The binder covers a mixed surface on XisI, a bacterial protein: a tyrosine-bearing loop, a largely hydrophobic patch of strands, an acidic loop and parts of two helices. The binder is an antibody Fv, with a heavy chain and a light chain.

Target sequence: MDKLAKYRQLVKNILSEYTQYKPTCNDLEIQAIFDEQKEHYQVVTFGWEGEKYVHYCLIHIDLKSDKIWIQWNMTEQDIAEDLVRLGVPKKDIVIGFHPPILRQLTDYAVG

Starting design: VH: QVQLQESGAEVMKPGASVKISCKATGYTNRKLYIEWMKQRPGGGLEYIGEIWPFFGLAYYNEKFKGKATFTADTSSNTAYMQLSSLTSEDSAVYYCAREHGRGSYWGQGTTLTVSS VL: DIELTQSPATLSVTPGDSVSLSCRASQSVEGFLHWYQQKSHEPPRLLIKYADELLSGIPSRFSGSGSGTDFTLSINSVETEDFGMYFCGQRRFLKITFGGGTKLEIK

In silico complex, binder last:
């Protein structure tokens, strides 16, 4: 399995775990949305919570430039650390939601 | 820093229901995330499930579906677990915890005794 | 479900002894295995995460090793405050599971 195929499978596995959650009310949904052609991967939750419509992206990960870009993470999971524990070199992980200048302060990739 | 405070010990009759609370401090409502664990006397730990109130999501260990129900009050930063149709097998210490992310925080435990 | 089997069930030791506690998983949890200490009438306390990462504030006499299915918690020169229960727990998958525990008791 080449590097990018391995990364794709790791990302899909991490995100697919979130589909095991059940909405606390009948009008909410959670979806894993995978665009494997463009390498965009998301988990979203949305719907009616009482009289309020909500739509949240829990996690958004892209594969680009042969690296895993963590573009958004509203969860408490340290996805970058989990990827490292799963064999991804830190230099292949970009924490995309950090300002570019701050990325230089970590061992993760700048871009 | 996160602190978790559970409600006090409960003595209940078989067939009743009980609601255990877990109040979080040092935590915003958007990030409230609470796991629930069971420990019977002399026994190991069992994971019951968890709730993410901000996202309106819960996960239940299949063993506890129908037994445990999670709710939360985000305005008071409090998670709740209701245990229904109590039997003597429900007598245990129940912990709320937050073991996701960078920290490991546990409530002090709520002792539930189910006796006639 | 991933079963975690801890051995031995009980260790009786004298302060100053060095001990090793075993945790075996029914299938690979890779490095997502954590060790907890629990003293009487207290909640569990995380000692080691990811098999070998000692948490801040935990004495250096504690260490962990292993990967995949076989894991070890070591205590070098047991002290009196170390007596209690020790659990392993896996967080590789959403459904968390724990071992049955090892009781560390004074001889």
């Amino acid at each position: 399995m080449d590097k990018l195929a391995k990364y794709r499978q790791l990302v899909k596995n991490i995100l697919s775990e979130y589909t095991q959650y059940k909405p606390t009310c009948n009008d909410l949904e959670i979806q894993a949305i995978f665009d494997e052609q463009k390498e965009h991967y998301q988990v979203v939750t949305f719907g009616w919570e009482g009289e309020k419509y909500v739509h949240y992206c829990l996690i958004h990960i892209d594969l680009k430039s042969d690296k895993i870009w963590i573009q958004w993470n509203m969860t408490e999971q340290d996805i970058a650390e989990d990827l490292v524990r799963l064999g991804v070199p830190k230099k292949d992980i970009v924490i995309g939601f950090h300002p570019p200048i701050l990325r230089q302060l970590t061992d993760y990739a700048v871009g | 820093q996160v602190q978790l405070q559970e409600s006090g010990a409960e003595v209940m009759k078989p067939g009743a229901s009980v609601k255990i609370s877990c109040k979080a401090t040092g935590y915003t409502n958007r990030k409230l995330y609470i796991e629930w664990m069971k420990q019977r006397p002399g026994g190991g730990l069992e994971y019951i499930g968890e709730i993410w109130p901000f996202f309106g999501l819960a996960y239940y260990n299949e063993k506890f579906k129908g037994k445990a129900t999670f709710t939360a009050d985000t305005s008071s930063n409090t998670a709740y677990m209701q245990l229904s149709s109590l039997t003597s097998e429900d007598s245990a210490v129940y912990y709320c915890a937050r073991e996701h992310g960078r920290g490991s925080y546990w409530g002090q435990g709520t002792t539930l005794t189910v006796s006639s | 479900d991933i079963e975690l089997t801890q051995s031995p069930a009980t260790l009786s030791v004298t302060p100053g002894d060095s001990v090793s506690l075993s945790c075996r998983a029914s299938q690979s949890v890779e490095g997502f295995l954590h060790w907890y200490q629990q003293k009487s009438h207290e909640p569990p306390r995380l000692l080691i995460k990811y098999a070998d990462e000692l948490l801040s504030g935990i004495p250096s006499r504690f260490s962990g090793s292993g990967s995949g299915t076989d894991f070890t918690l070591s205590i070098n020169s047991v002290e009196t405050e170390d007596f209690g229960m020790y659990f392993c727990g896996q967080r590789r998958f959403l459904k968390i599971t724990f071992g049955g525990g090892t009781k560390l008791e004074i001889k």

All structures and all effects on binding described here come from computation, and none has been measured. Numbering runs sequentially along each chain, with no antibody scheme. Binder residues are labelled heavy-chain or light-chain; all other residues belong to the target.

At the start, heavy-chain CDR-H2 lies against Tyr21 and reaches the patch around Tyr56, Leu58 and Met74. CDR-H3 meets Glu76, while the light chain covers Glu17 and the helix carrying Asp82, Arg85 and Leu86. Each design is built on the best design so far and compared with it.

## Design 1: heavy-chain H100R

Heavy-chain His100, in CDR-H3, packs against Glu76 and Gln77. Briefly, what does H100R do to predicted binding?

Result: It improves it, and the change is carried forward. The arginine keeps contact with Glu76 and adds a hydrogen bond to Tyr21. Its reach and positive charge probably suit this acidic loop.

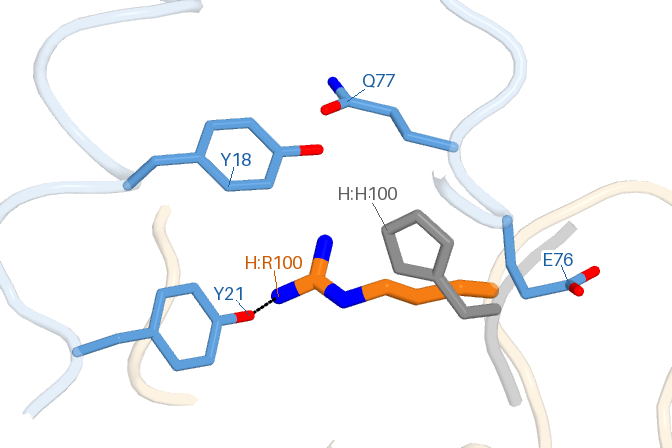
Heavy-chain H100R near Tyr18, Tyr21, Glu76 and Gln77, with the old side chain gray, the new one orange and target residues blue. The close-ups each come from a single predicted structure, whose polar contacts are dashed; some don't hold up in repeat predictions, and the text doesn't count them.

## Design 2: heavy-chain F55D

Heavy-chain Phe55, in CDR-H2, rests on Tyr56, Leu58 and Met74. In what direction, if any, does F55D move modelled binding?

Result: Downward. The aspartate touches Leu58 and makes a backbone-mediated hydrogen bond with Tyr56, but neighboring heavy-chain Phe54 loses its packing on Tyr56 and Met74. A small charged group is likely a poor cover for this hydrophobic patch.

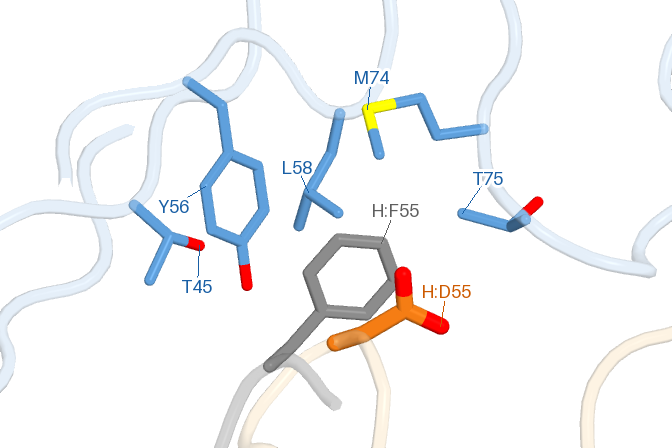
Heavy-chain F55D with Thr45, Tyr56, Leu58, Met74 and Thr75.

## Design 3: light-chain R92A

Light-chain Arg92, in CDR-L3, only grazes Glu17 and Leu86. Is R92A good or bad news for predicted binding?

Result: Bad news, as predicted binding suffers. The alanine makes no lasting contact. Such faint contacts hardly explain the loss, though the arginine may offer longer-range attraction to Glu17 or support its own loop.

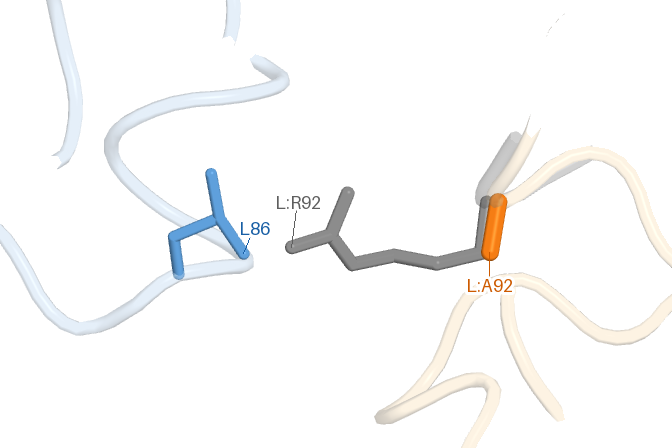
Light-chain R92A beside Leu86.

## Design 4: heavy-chain R102G, light-chain L94H

Heavy-chain Arg102 forms a salt bridge with Asp78. Light-chain Leu94 packs on Gln20 and Tyr21 and has a backbone hydrogen bond to Glu17. Does R102G/L94H give better predicted affinity than the best design so far?

Result: No, poorer. The salt bridge disappears and the histidine retains only Tyr21, although heavy-chain Tyr33 gains contact with Glu76. Both sites give something up, so the cost cannot be assigned to either.

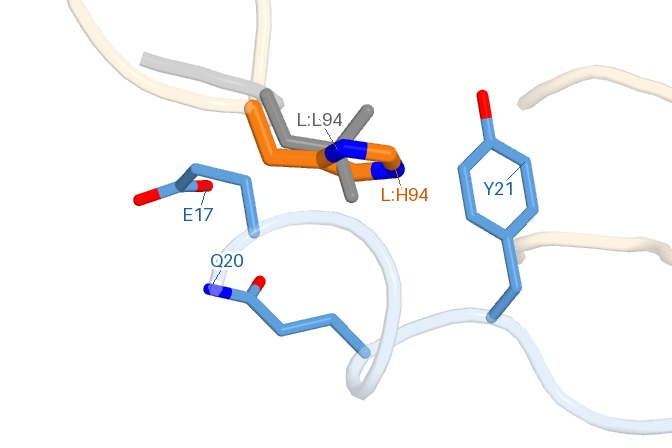
Light-chain L94H with Glu17, Gln20 and Tyr21.

## Design 5: light-chain E30D/F32V

In CDR-L1, light-chain Glu30 brushes Leu86, and light-chain Phe32 lies across Asp82, Arg85 and Leu86. What is the expected effect of E30D/F32V on binding?

Result: It impairs it severely. The aspartate packs on Leu86, but the valine loses steady contact with the helix. Light-chain Arg92 gains a salt bridge to Glu17, while light-chain Leu94 loses its hydrogen bond there. Removing the broad aromatic ring is the likelier cause, though the changes are not separated.

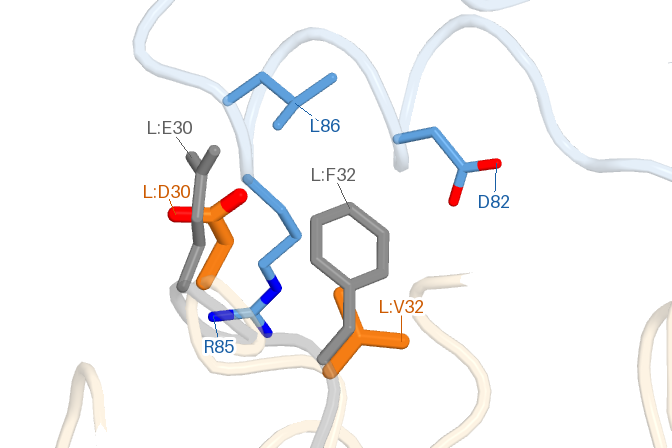
Light-chain E30D/F32V with Asp82, Arg85 and Leu86.

## Design 6: heavy-chain L57A

Heavy-chain Leu57 nestles against Tyr21, Ile30 and Thr45. Which way, if at all, does L57A shift predicted binding?

Result: Downward. The alanine still touches Tyr21 but no longer reaches Ile30 or Thr45. It probably leaves a hydrophobic hollow underfilled, which a new contact between heavy-chain Phe55 and Thr75 does not offset.

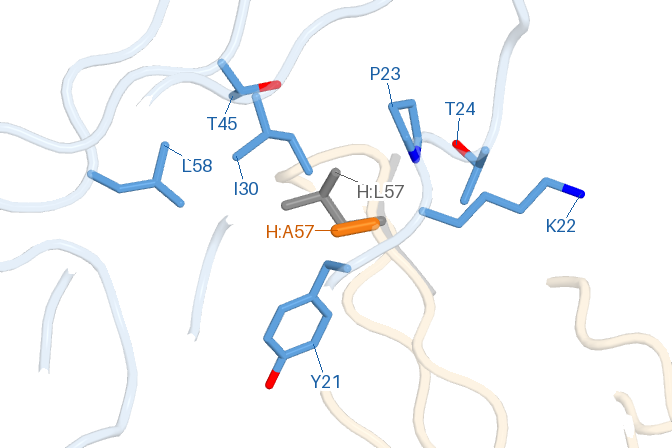
Heavy-chain L57A among Tyr21, Lys22, Pro23, Thr24, Ile30, Thr45 and Leu58.

## Design 7: light-chain Y50K

Light-chain Tyr50, in CDR-L2, packs on Glu81 and Arg85 and hydrogen-bonds to Asp82. What sort of news is Y50K for modelled binding?

Result: Neutral news, and the tyrosine stays. The lysine forms salt bridges with Glu81 and Asp82, and meets Arg85 through packing and a backbone-mediated hydrogen bond. The new charge pairs may simply repay the loss of the ring and the cost of shedding water.

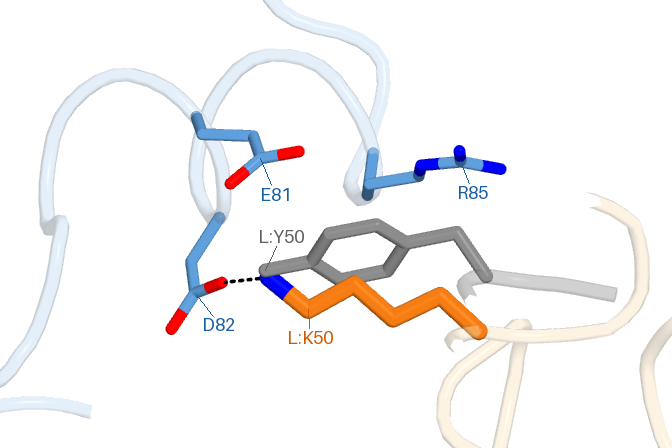
Light-chain Y50K with Glu81, Asp82 and Arg85.

## Design 8: heavy-chain A58V

Heavy-chain Ala58 shares a backbone-to-backbone hydrogen bond with Lys22. Does A58V give better computed affinity than the best design so far?

Result: Yes, better, and the change is kept. The valine preserves that bond and adds packing on Lys22 and Thr24; light-chain Glu30 also settles against Leu86. A β-branched side chain favors an extended backbone, so it may steady the pairing while covering more surface.

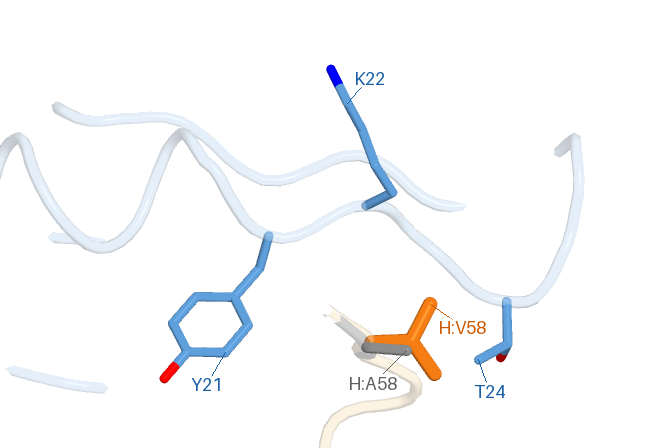
Heavy-chain A58V with Tyr21, Lys22 and Thr24.

## Design 9: heavy-chain Y27H/R100Y

In the current model, heavy-chain Tyr27 lightly touches Glu76, and heavy-chain Arg100 has only faint contact with Tyr21, Glu76 and Gln77. In short, how does Y27H/R100Y affect predicted binding?

Result: It impairs it greatly. The histidine has no steady contact, the new tyrosine packs on Glu76, and light-chain Glu30 leaves Leu86. Losing a positive charge beside the acidic loop may matter, but this pair alone cannot show that.

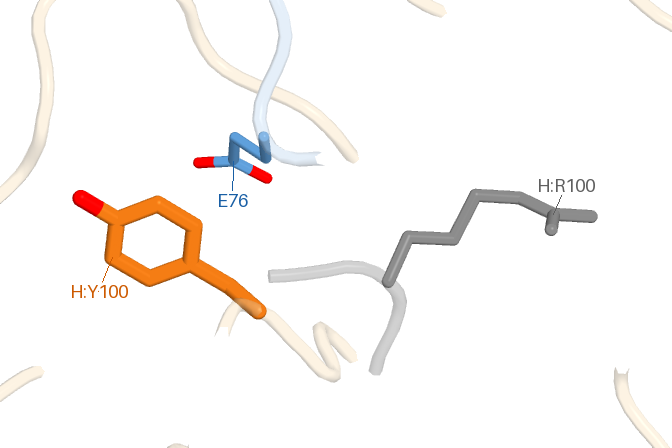
Heavy-chain R100Y near Glu76, with the old binder overlaid on the new pose.

## Design 10: light-chain Y50F/E53D

Light-chain Tyr50 packs on Glu81 and Arg85 and hydrogen-bonds to Asp82. Light-chain Glu53 pairs with Arg85 but sits near the like-charged Glu81. Where, if anywhere, does Y50F/E53D move expected binding?

Result: It stays about level, and neither change is kept. The phenylalanine retains the packing without the hydrogen bond, and the aspartate inherits both the salt bridge and the like-charged neighbor. The bond to Asp82 therefore seems dispensable.

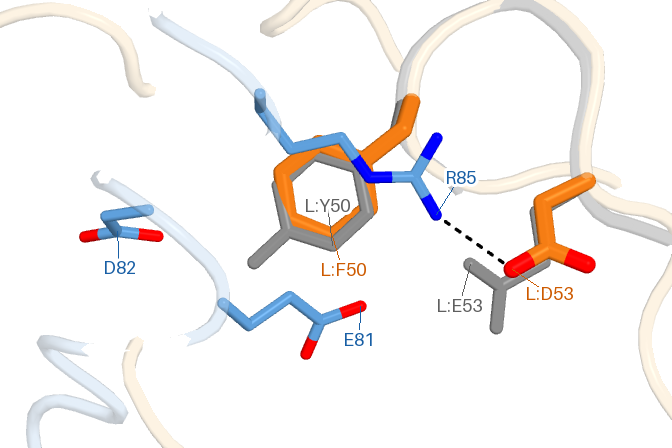
Light-chain Y50F/E53D with Glu81, Asp82 and Arg85.

## Design 11: light-chain L94V

Light-chain Leu94 sits on Gln20 and Tyr21, with a backbone hydrogen bond to Glu17. Is L94V good or bad news for computed binding?

Result: Bad news; computed binding falls. The valine keeps all these contacts and even packs on Glu17, so the contacts do not explain the drop. The longer leucine may simply fit more snugly.

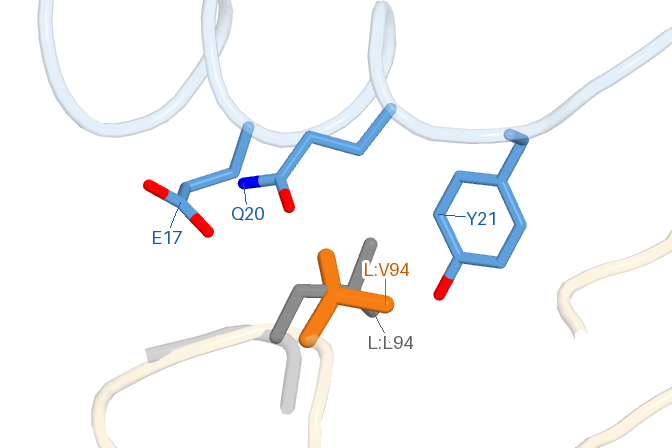
Light-chain L94V with Glu17, Gln20 and Tyr21.

## Design 12: heavy-chain R100Y

Heavy-chain Arg100 lies loosely beside Tyr21, Glu76 and Gln77. Does R100Y alone give better predicted affinity than the best design so far?

Result: No, far poorer. This is despite the tyrosine hydrogen-bonding to Tyr18 and Gln77 and packing on Glu76 and Gln77. Light-chain Glu30 again leaves Leu86. This change is enough to produce a large loss like that of Design 9. Since histidine also fares worse than arginine, the site appears to prefer a flexible positive side chain to a ring.

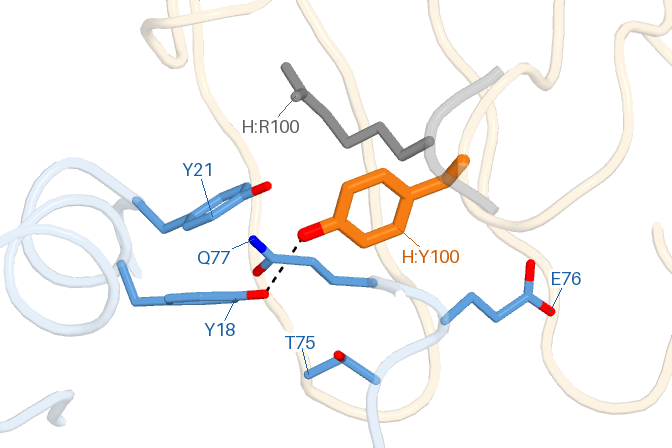
Heavy-chain R100Y with Tyr18, Tyr21, Thr75, Glu76 and Gln77.

## Design 13: heavy-chain K31R, light-chain D52N

Heavy-chain Lys31 skims Met74 and Glu76, while light-chain Asp52 forms a salt bridge with Arg85. Briefly, what does K31R/D52N do to modelled binding?

Result: It has little effect, and the pair is set aside. The arginine packs on Met74 and hydrogen-bonds to its backbone. The asparagine loses contact with Arg85, and light-chain Tyr50 releases Glu81 and Asp82. Gains and losses may cancel, or both may be minor.

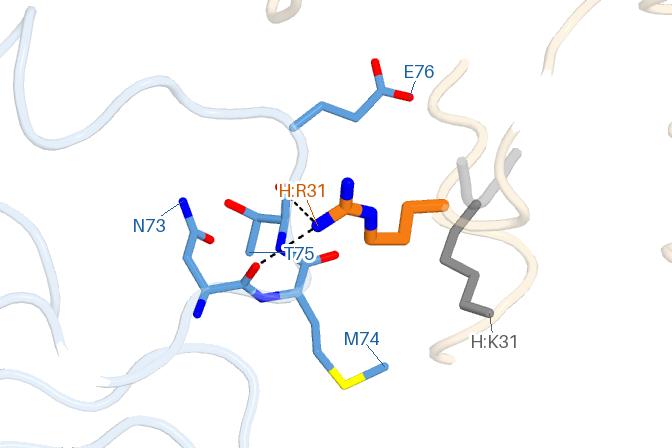
Heavy-chain K31R with Asn73, Met74, Thr75 and Glu76.

## Design 14: heavy-chain W52M, light-chain G31L

Heavy-chain Trp52 hydrogen-bonds to Tyr21 and packs on Tyr21, Thr75 and Glu76. Light-chain Gly31 has no steady contact. In what direction, if any, does W52M/G31L move predicted binding?

Result: Upward, and both changes are carried forward. The methionine packs only on Tyr21, while the leucine gains contact with Arg85. Light-chain Asp52 loses its salt bridge, and light-chain Tyr50 lets go of Glu81 and Asp82. The leucine may usefully cover the hydrocarbon stem of Arg85, or the flexible methionine may ease the fit; neither can be credited alone.

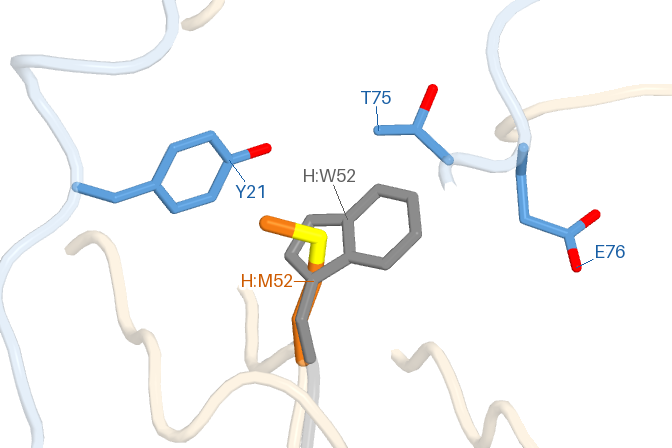
Heavy-chain W52M with Tyr21, Thr75 and Glu76.

## Design 15: heavy-chain R102S

Heavy-chain Arg102, in CDR-H3, pairs with Asp78. What news does R102S bring for expected binding?

Result: Neutral news, so the arginine remains. The serine makes no lasting contact, suggesting that the salt bridge adds little. The loss in Design 4 may thus stem from light-chain L94H, or from glycine loosening CDR-H3.

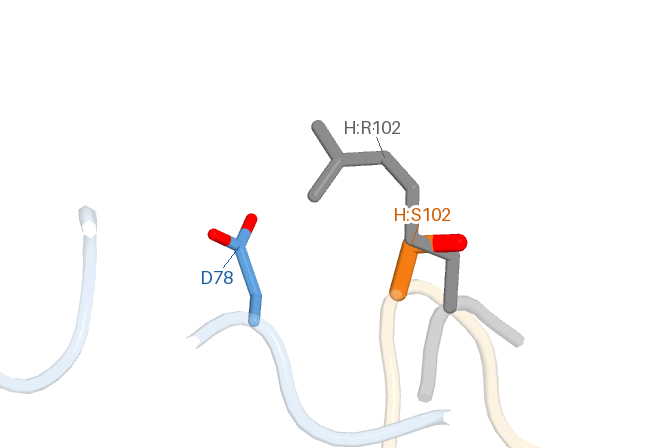
Heavy-chain R102S beside Asp78.

## Design 16: heavy-chain F55L

Heavy-chain Phe55 still covers Tyr56, Leu58 and Met74. Does F55L give better modelled affinity than the best design so far?

Result: No, poorer. The leucine packs on Met74 and Thr75 and has a backbone-mediated hydrogen bond with Tyr56, but misses Leu58. As with aspartate here, heavy-chain Phe54 loses its packing, and heavy-chain Val58 also leaves Thr24. Hydrophobicity alone seems insufficient: the ring probably holds the loop tip in place.

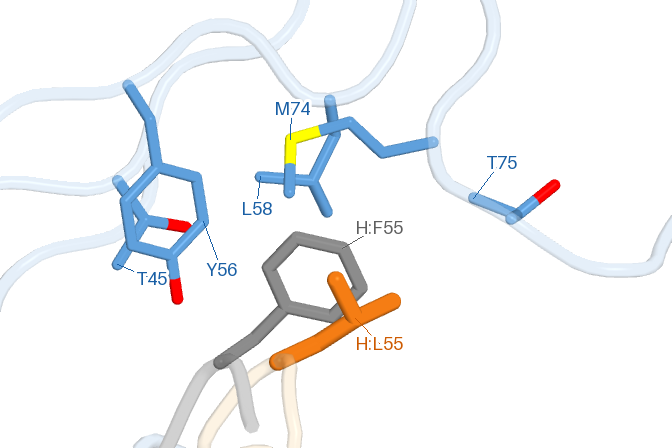
Heavy-chain F55L with Thr45, Tyr56, Leu58, Met74 and Thr75.

## Design 17: light-chain F93R

Light-chain Phe93, in CDR-L3, makes only glancing contact with Glu17. How does F93R affect computed binding?

Result: Hardly at all, and it is not kept. The arginine is just as loosely associated with Glu17. An opposite charge nearby evidently does not guarantee a salt bridge.

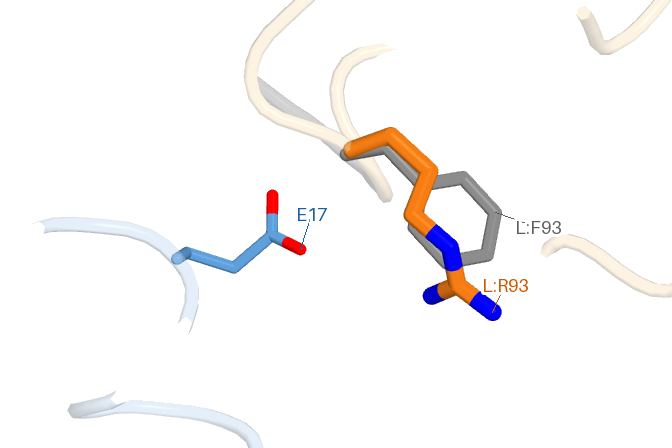
Light-chain F93R beside Glu17.

## Design 18: heavy-chain L57Y/V58E

Heavy-chain Leu57 packs on Tyr21 and Ile30. Heavy-chain Val58 pairs with the backbone of Lys22 and packs on Lys22 and Thr24. Which way, if any, does L57Y/V58E move predicted binding?

Result: Sharply downward. The model cannot place the binder reliably, so no new contacts can be described. The tyrosine may overfill the hollow, or the glutamate may disturb the close fit along the loop, but these remain guesses.

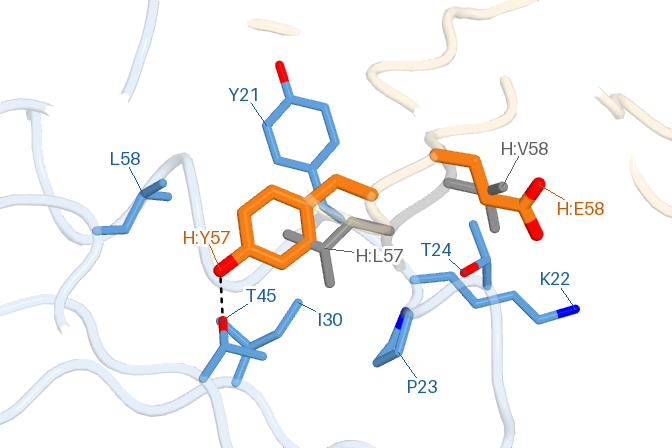
Heavy-chain L57Y/V58E with Tyr21, Lys22, Pro23, Thr24, Ile30, Thr45 and Leu58.

## What the target asks of a binder

The best design overall is Design 14, which carries heavy-chain W52M/A58V/H100R and light-chain G31L. It is predicted to bind far better than the starting design, with a confidently modelled interface.

Final design: VH: QVQLQESGAEVMKPGASVKISCKATGYTNRKLYIEWMKQRPGGGLEYIGEIMPFFGLVYYNEKFKGKATFTADTSSNTAYMQLSSLTSEDSAVYYCARERGRGSYWGQGTTLTVSS VL: DIELTQSPATLSVTPGDSVSLSCRASQSVELFLHWYQQKSHEPPRLLIKYADELLSGIPSRFSGSGSGTDFTLSINSVETEDFGMYFCGQRRFLKITFGGGTKLEIK

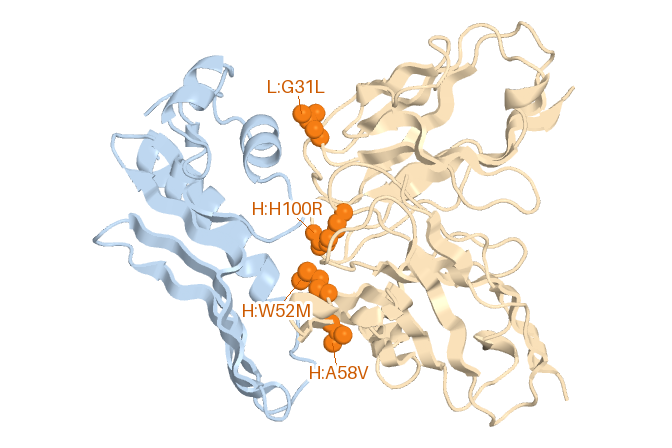
The whole final complex, with the target pale blue, the binder pale orange and side chains that differ from the start as orange spheres.

The predictions favor a closely fitted CDR-H2. That means an aromatic ring at heavy-chain 55, next to heavy-chain Phe54, over the Tyr56, Leu58 and Met74 patch; leucine at heavy-chain 57 between Tyr21 and Ile30; and valine at heavy-chain 58, with its backbone paired to Lys22. Beside the acidic loop, they favor arginine at heavy-chain 100.

On the light chain, they favor leucine at 94 against Gln20 and Tyr21, arginine at 92 and probably phenylalanine at 32 across the Arg85 helix. Leucine at light-chain 31 and methionine at heavy-chain 52 are supported only as a pair. Light-chain 50 and 93 and heavy-chain 102 tolerate the substitutions tried, with no predicted gain.

The predictions argue against shrinking the hydrophobic anchors, placing an acid on the hydrophobic patch, putting tyrosine at heavy-chain 100, or combining tyrosine and glutamate at heavy-chain 57 and 58. On this surface, extra hydrogen bonds and salt bridges do not by themselves promise better modelled binding.